Shaping a minibinder against a relaxase domain protein

The target is a relaxase/mobilization nuclease domain-containing protein from Flavobacteriaceae, or possibly one domain of it: MIGKGRSIANTGASIAYGWNKEKDAEIIHSQYLAGNDVGRITEEFKIIQDQNVRCHKNTLSFIISPTPGDGRNLTKEQLGELTQRFLKEMNLGNHQAIAFVHRDKAHTHVHAYVNRIGFDGKAYNDSFIGKRSQLAAENVAKEMGLTTVREV

The starting design is a helical minibinder of 89 residues: AIKELEKRKKKVKDYIYAILEKVDKMKKPHKNLLKARYKLIKDAFEEFKELQQEIKEEGGNDPEKDEREKEVEEYVEKKLEKIKKKIEA

Modelled complex:
Amino acid sequence: MIGKGRSIANTGASIAYGWNKEKDAEIIHSQYLAGNDVGRITEEFKIIQDQNVRCHKNTLSFIISPTPGDGRNLTKEQLGELTQRFLKEMNLGNHQAIAFVHRDKAHTHVHAYVNRIGFDGKAYNDSFIGKRSQLAAENVAKEMGLTTVREV
Amino acid sequence: AIKELEKRKKKVKDYIYAILEKVDKMKKPHKNLLKARYKLIKDAFEEFKELQQEIKEEGGNDPEKDEREKEVEEYVEKKLEKIKKKIEA
């Protein structure tokens, strides 16, 4: 299972991309949010982000990609569990987050958008976030009995 | 038109109630999350009241609707006051 992560500055545009109707995007996970559209969720992030005026790249964007074989067999509920375990592995279990699944012919991609600003107003440390994301994806794959990159 | 305004008002009310439900389910609320949700409800409630005024100006109200909307306003105001007290405690 592949995991990628980066910090970004444009929360609304990123969530709109993830919630892309043309890709039949479905919400598979939501934490600490009540909104049901891009505008509401973007505003919910912003209120927390306004506590930290120094952090410009204040949203985290993750892509979690099971293997094609695993992705075809994962239910919406299992993709939600996968995402929750990934965020916990990254120490983001107490941050606002929303995640969508994108399915194409052979591929399943989870797009997770996480508020980098915690409820205490502190910015999550994004040092080596790409490597940490890949390690977190491998650990979650092991916990769930899914295919890791070392097995492929 | 009145029909579009009524749709928008219902969406705003539904959002307010969704946040209120989340607040009621908070067992150990983080104070800053509670403050954020208070602000979200307060801002959405102002939007609800503005839409209600626009509907009245377009002639889309009657005494029965006015009474039901007053009950909604009183309920939301009561909930906001409870949340405000939790924040200040």

The site on the target combines loop residues Y32, L33, A34, G35 and F119 with a helical face bearing R40, E43, E44, I47 and I48, plus Q96 on a strand. The binder meets it with helices 1 and 2 and the loop between them. All structures and binding effects here are computed, not measured. Each round makes replacements in the best binder so far, the incumbent.

1. What is the net effect of A36V and L40V together? A large predicted loss in binding, so the starting design stays. On helix 2, V36 keeps alanine's contact with target I47 and adds I48, while V40, like leucine, rests on target E44 and I47. Binder N32 loses its hydrogen bond to target Q51. Valine branches close to the backbone and may suit this helix poorly.

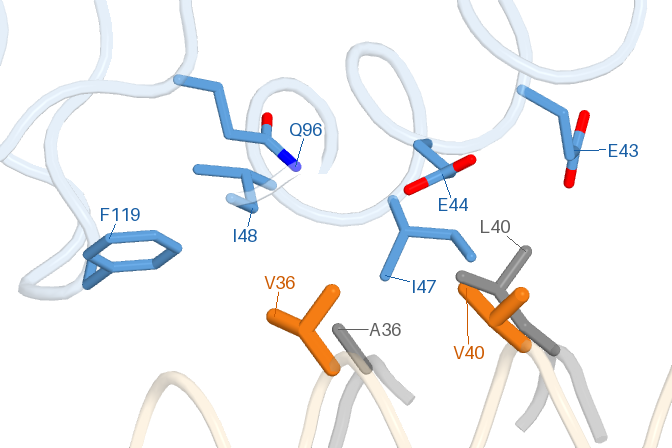
A36V and L40V near target E44, I47 and I48, with old side chains gray, new ones orange and target residues blue. Dashes in these pictures mark polar contacts in a single prediction; the discussion ignores those that don't recur across predictions.

2. Does the variant with R37K and K39E outperform the incumbent? No, it is predicted to underperform badly. On helix 2, R37 grazes target Y32 and L33, and K39 lies against target I47. The variant has no reliable placement on the target, so contacts cannot show which replacement is responsible.

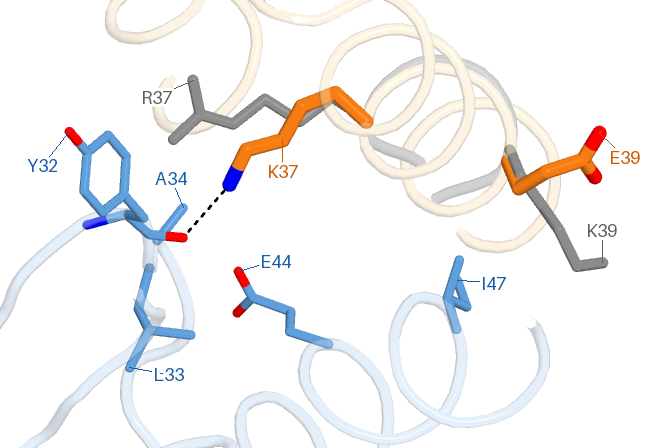
R37K and K39E near target Y32, L33 and I47.

3. What does Y15F do to affinity? It lowers the predicted affinity and is dropped. Y15, on helix 1, lies over target A34, G35 and R40 and hydrogen-bonds to E44. Phenylalanine sits against target G35, N36 and R40 but lacks the hydroxyl for that bond, a plausible cost in this design. Binder L40 also loses contact with target I47.

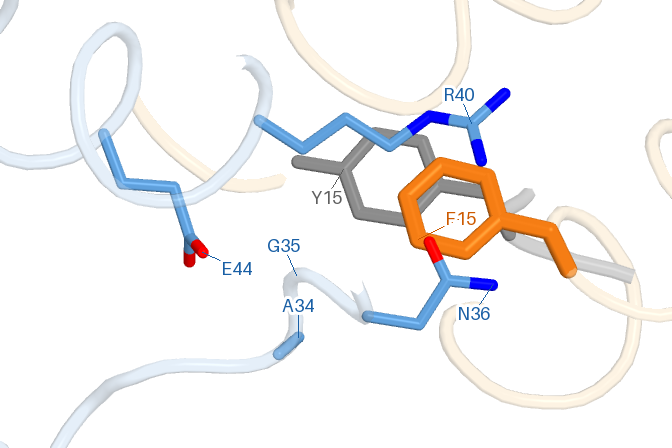
Y15F near target G35, R40 and E44.

4. If the binder carried N32G, would it bind more strongly? Yes, modelled binding strengthens, and this becomes the incumbent. Early in helix 2, N32 hydrogen-bonds to target Q51 and the backbone of F119. Glycine gives up both bonds and only brushes target I48 and F119, but binder A36 now reaches target I48. Removing the side chain may let the helix settle more snugly.

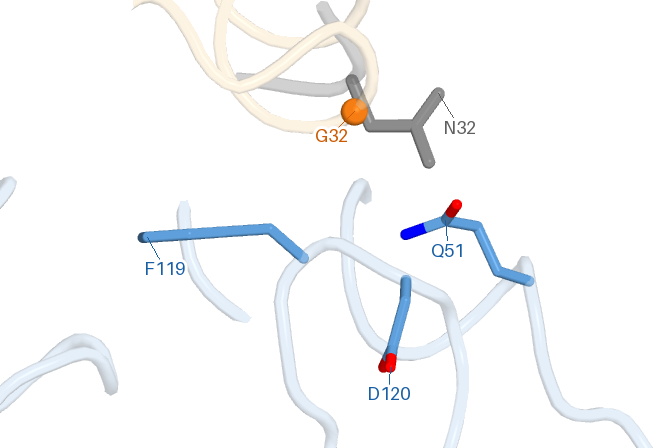
N32G near target Q51, F119 and D120.

5. What is the net effect of K3E, Y15F, H30P and E81K? A predicted loss in binding, so none is kept. F15 retains tyrosine's packing but loses the hydrogen bond to target E44. In the loop, P30 rests on target F119 as histidine does. Binder positions 3 and 81, on helices 1 and 3, make no lasting target contact before or after. No single replacement can take the blame.

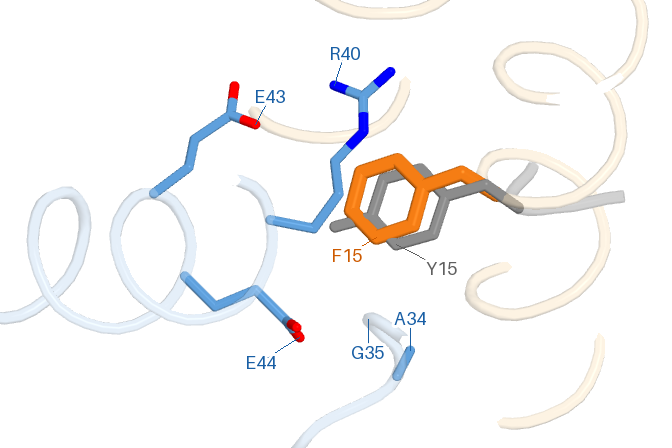
Y15F near target A34, R40 and E44.

6. Does the variant with A36G and R37W outperform the incumbent? Yes, it is predicted to, and both replacements carry forward. Where R37 only skims target Y32 and L33, W37 presses against both and hydrogen-bonds to target E44. G36 surrenders most of alanine's contact with target I47 and I48. Tryptophan offers a broad nonpolar face and a ring NH, which seems to suit this mixed surface, though neither replacement is tested alone.

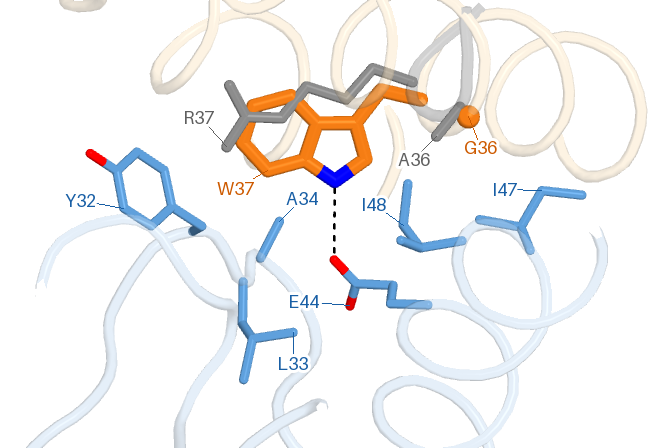
A36G and R37W near target Y32, L33, E44 and I47.

7. What do I19R, H30R, L33M and G36R do to affinity? They sharply lower it in the prediction and are discarded. In the incumbent, I19 touches target A34, H30 and L33 cover target Y32 and F119, and G36 grazes target I47. The variant cannot be placed with confidence. Three arginines may bring too much bulk and charge to these largely nonpolar patches.

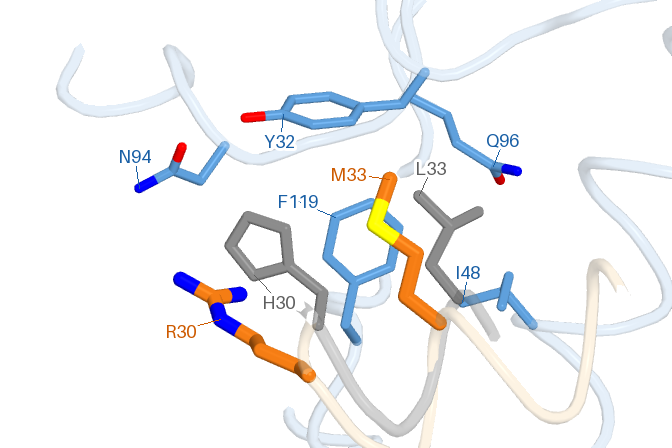
L33M and H30R near target Y32 and F119, with the variant laid onto the earlier design's pose.

8. If the binder carried V12P, Y15D, L33G and K39R, would it bind more strongly? No, predicted binding weakens greatly, with no dependable bound arrangement, and the incumbent stands. Proline may disrupt helix 1 beside target R40. Aspartate puts a negative charge near target E44, and glycine removes the side chain covering target Y32 and F119. K39R, beside target I47, is chemically milder, but the effects cannot be separated.

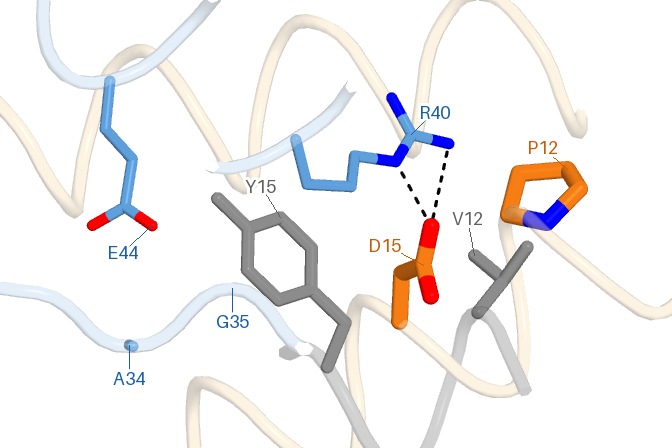
Y15D and V12P near target A34, R40 and E44.

9. What is the net effect of just Y15F and H30P? A predicted gain in binding, giving a new incumbent. F15 loses the hydrogen bond to target E44 but still lies against G35, R40 and E44. P30 keeps histidine's contacts with target Y32 and F119. Binder A18 and K22 now meet target A34, and binder M26 meets target Y32, perhaps because proline steadies the loop. Unlike round 5, this variant has G36 and W37 and lacks K3E and E81K. Either difference could matter; for instance, W37's bond to target E44 may make the tyrosine hydroxyl dispensable.

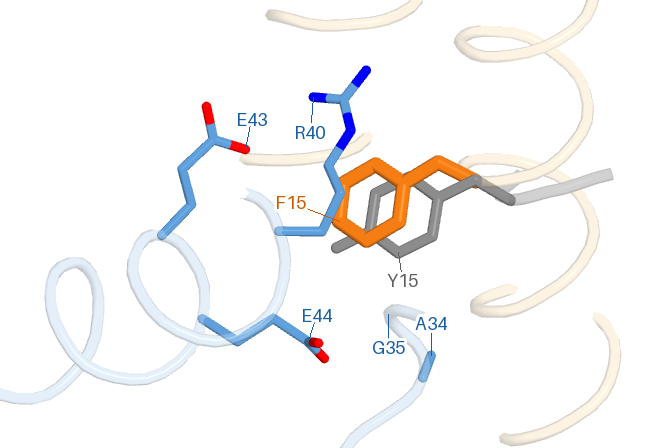
Y15F near target G35, R40 and E44.

10. Does the variant with V12A, Y38H, D43R and E69Q outperform the incumbent? Yes, its computed binding is better, and all four are kept. A12, like valine, only brushes target R40. On helix 2, R43 gains a glancing contact with target I47, while binder positions 38 and 69 still make no steady contact. Binder E47 regains a salt bridge to target R40 present in the starting design. That may help, but the replacements' own contacts explain little.

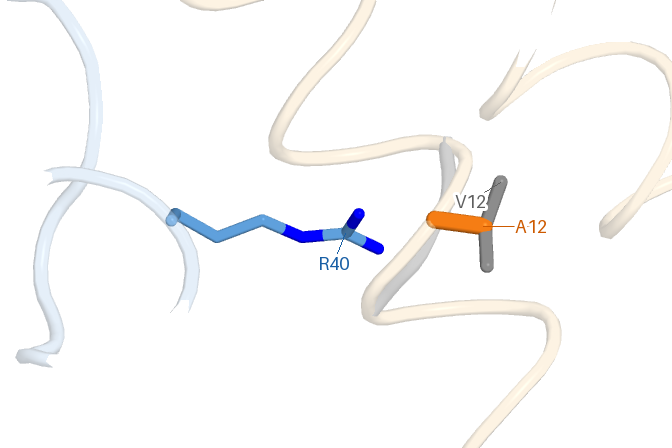
V12A beside target R40.

11. What do F15Q, I19T, G36A and R43I do to affinity? They lower the expected affinity steeply and are dropped. Q15 hydrogen-bonds to target N36 and the backbone of A34, but loses phenylalanine's contact with E44. T19 still touches target A34, A36 rests on target I47 and I48, and I43 meets target E43. Binder A18 and P30 part from target A34 and Y32, respectively. The new polar bonds may be a poor trade for helix 1's nonpolar packing.

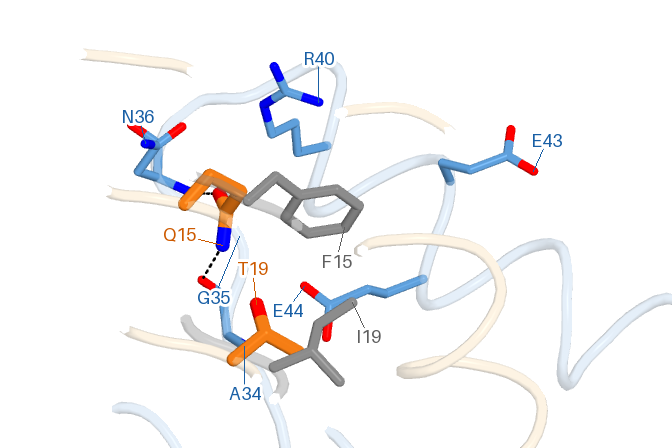
F15Q and I19T near target A34, N36 and R40.

12. If the binder carried A12W and P30E, would it bind more strongly? No, modelled binding becomes far weaker, and the incumbent remains. No trustworthy complex emerges, so explanations are tentative. Tryptophan may crowd target R40, which alanine hardly reaches, while glutamate puts a charge where proline lies against target Y32 and F119.

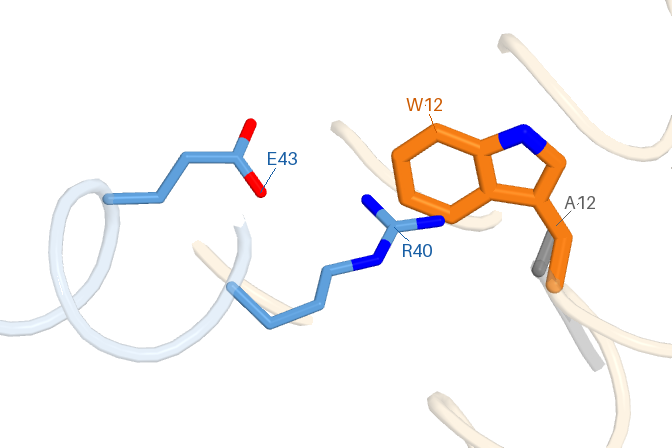
A12W near target R40 and E43, with the variant laid onto the earlier design's pose.

13. What is the net effect of A12Q and L33W? A large predicted loss in binding, so neither is kept. Q12 turns a faint contact with target R40 into a hydrogen bond. W33 keeps leucine's contacts with target Y32 and F119 and bonds to the Y32 backbone. However, binder E47 loses its salt bridge to target R40, and binder A18 leaves target A34. The larger side chains may disturb the surrounding fit.

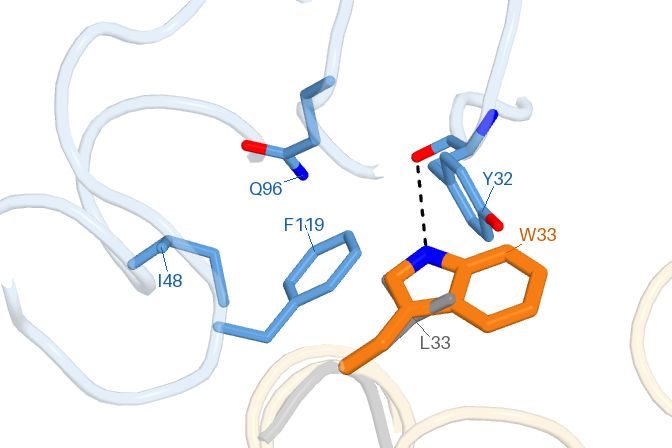
L33W near target Y32, Q96 and F119.

14. Does the variant with F15L and A18V outperform the incumbent? No, it is predicted to underperform. L15 touches target A34 and R40 but gives up the ring's contacts with G35 and E44. V18, like alanine, meets target A34, while binder P30 loses target Y32. A flat ring may cover target G35 better than leucine does, though valine could share the blame.

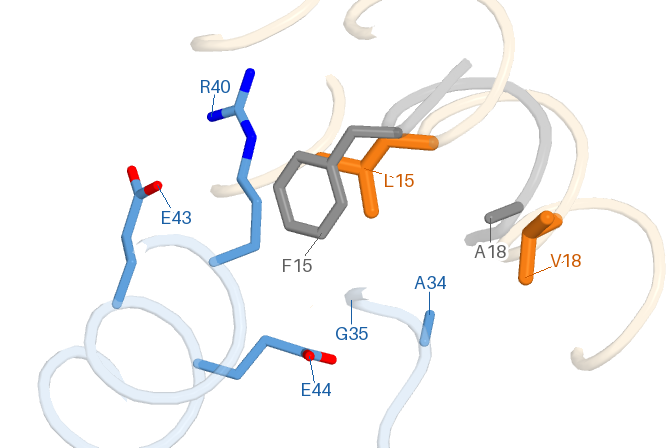
F15L and A18V near target A34, G35 and R40.

15. What does L33T do to affinity? It lowers the predicted affinity greatly, and leucine stays. Instead of resting on target Y32 and F119, the smaller, polar threonine hydrogen-bonds to target Q51, and the binder sits differently on the target. As the only replacement, it suggests that leucine's nonpolar contacts anchor helix 2.

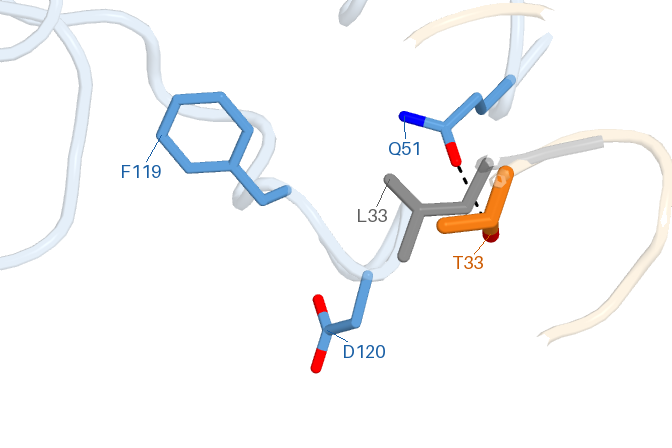
L33T near target Q51, F119 and D120, with the old binder laid onto the new pose.

The best design overall is the incumbent from round 10, carrying V12A, Y15F, H30P, N32G, A36G, R37W, Y38H, D43R and E69Q. It is predicted to bind far better than the start, through a confidently modelled interface.

Its sequence is: AIKELEKRKKKAKDFIYAILEKVDKMKKPPKGLLKGWHKLIKRAFEEFKELQQEIKEEGGNDPEKDERQKEVEEYVEKKLEKIKKKIEA

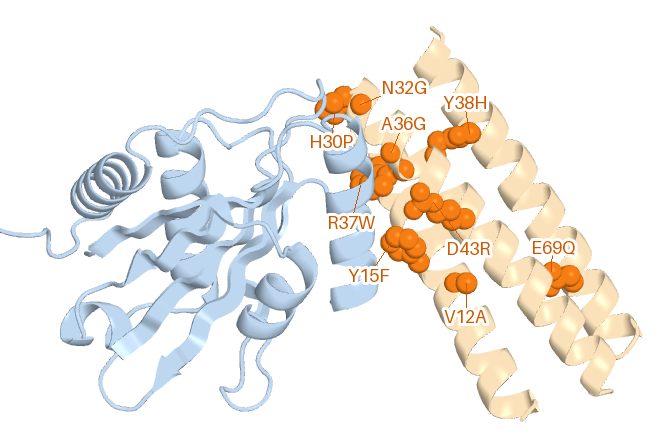
The final complex, with the target pale blue, the binder pale orange and side chains that differ from the start as orange spheres.

The predictions favor a binder that covers the target's loops with nonpolar side chains. Binder L33 has the clearest support, lying with P30 against target Y32 and F119, while binder M26 adds contact with Y32. Binder position 15 does best with an aromatic ring over target G35, R40 and E44, with phenylalanine coming out ahead only alongside P30, G36 and W37. Binder A18, I19 and K22 gather around target A34.

Along helix 2, the predictions favor glycine at 32, and glycine at 36 paired with W37, which touches target L33 and hydrogen-bonds to target E44. Binder K39 and L40 lie against target I47, and binder E47 pairs with target R40.

The variants that fare worst suggest avoiding small or polar residues at binder positions 15 and 33, proline or added bulk at 12, valines at 36 and 40, and new charges facing the target's aromatic rings, although most of these are tested only in combination. Extra hydrogen bonds do not by themselves improve predicted binding.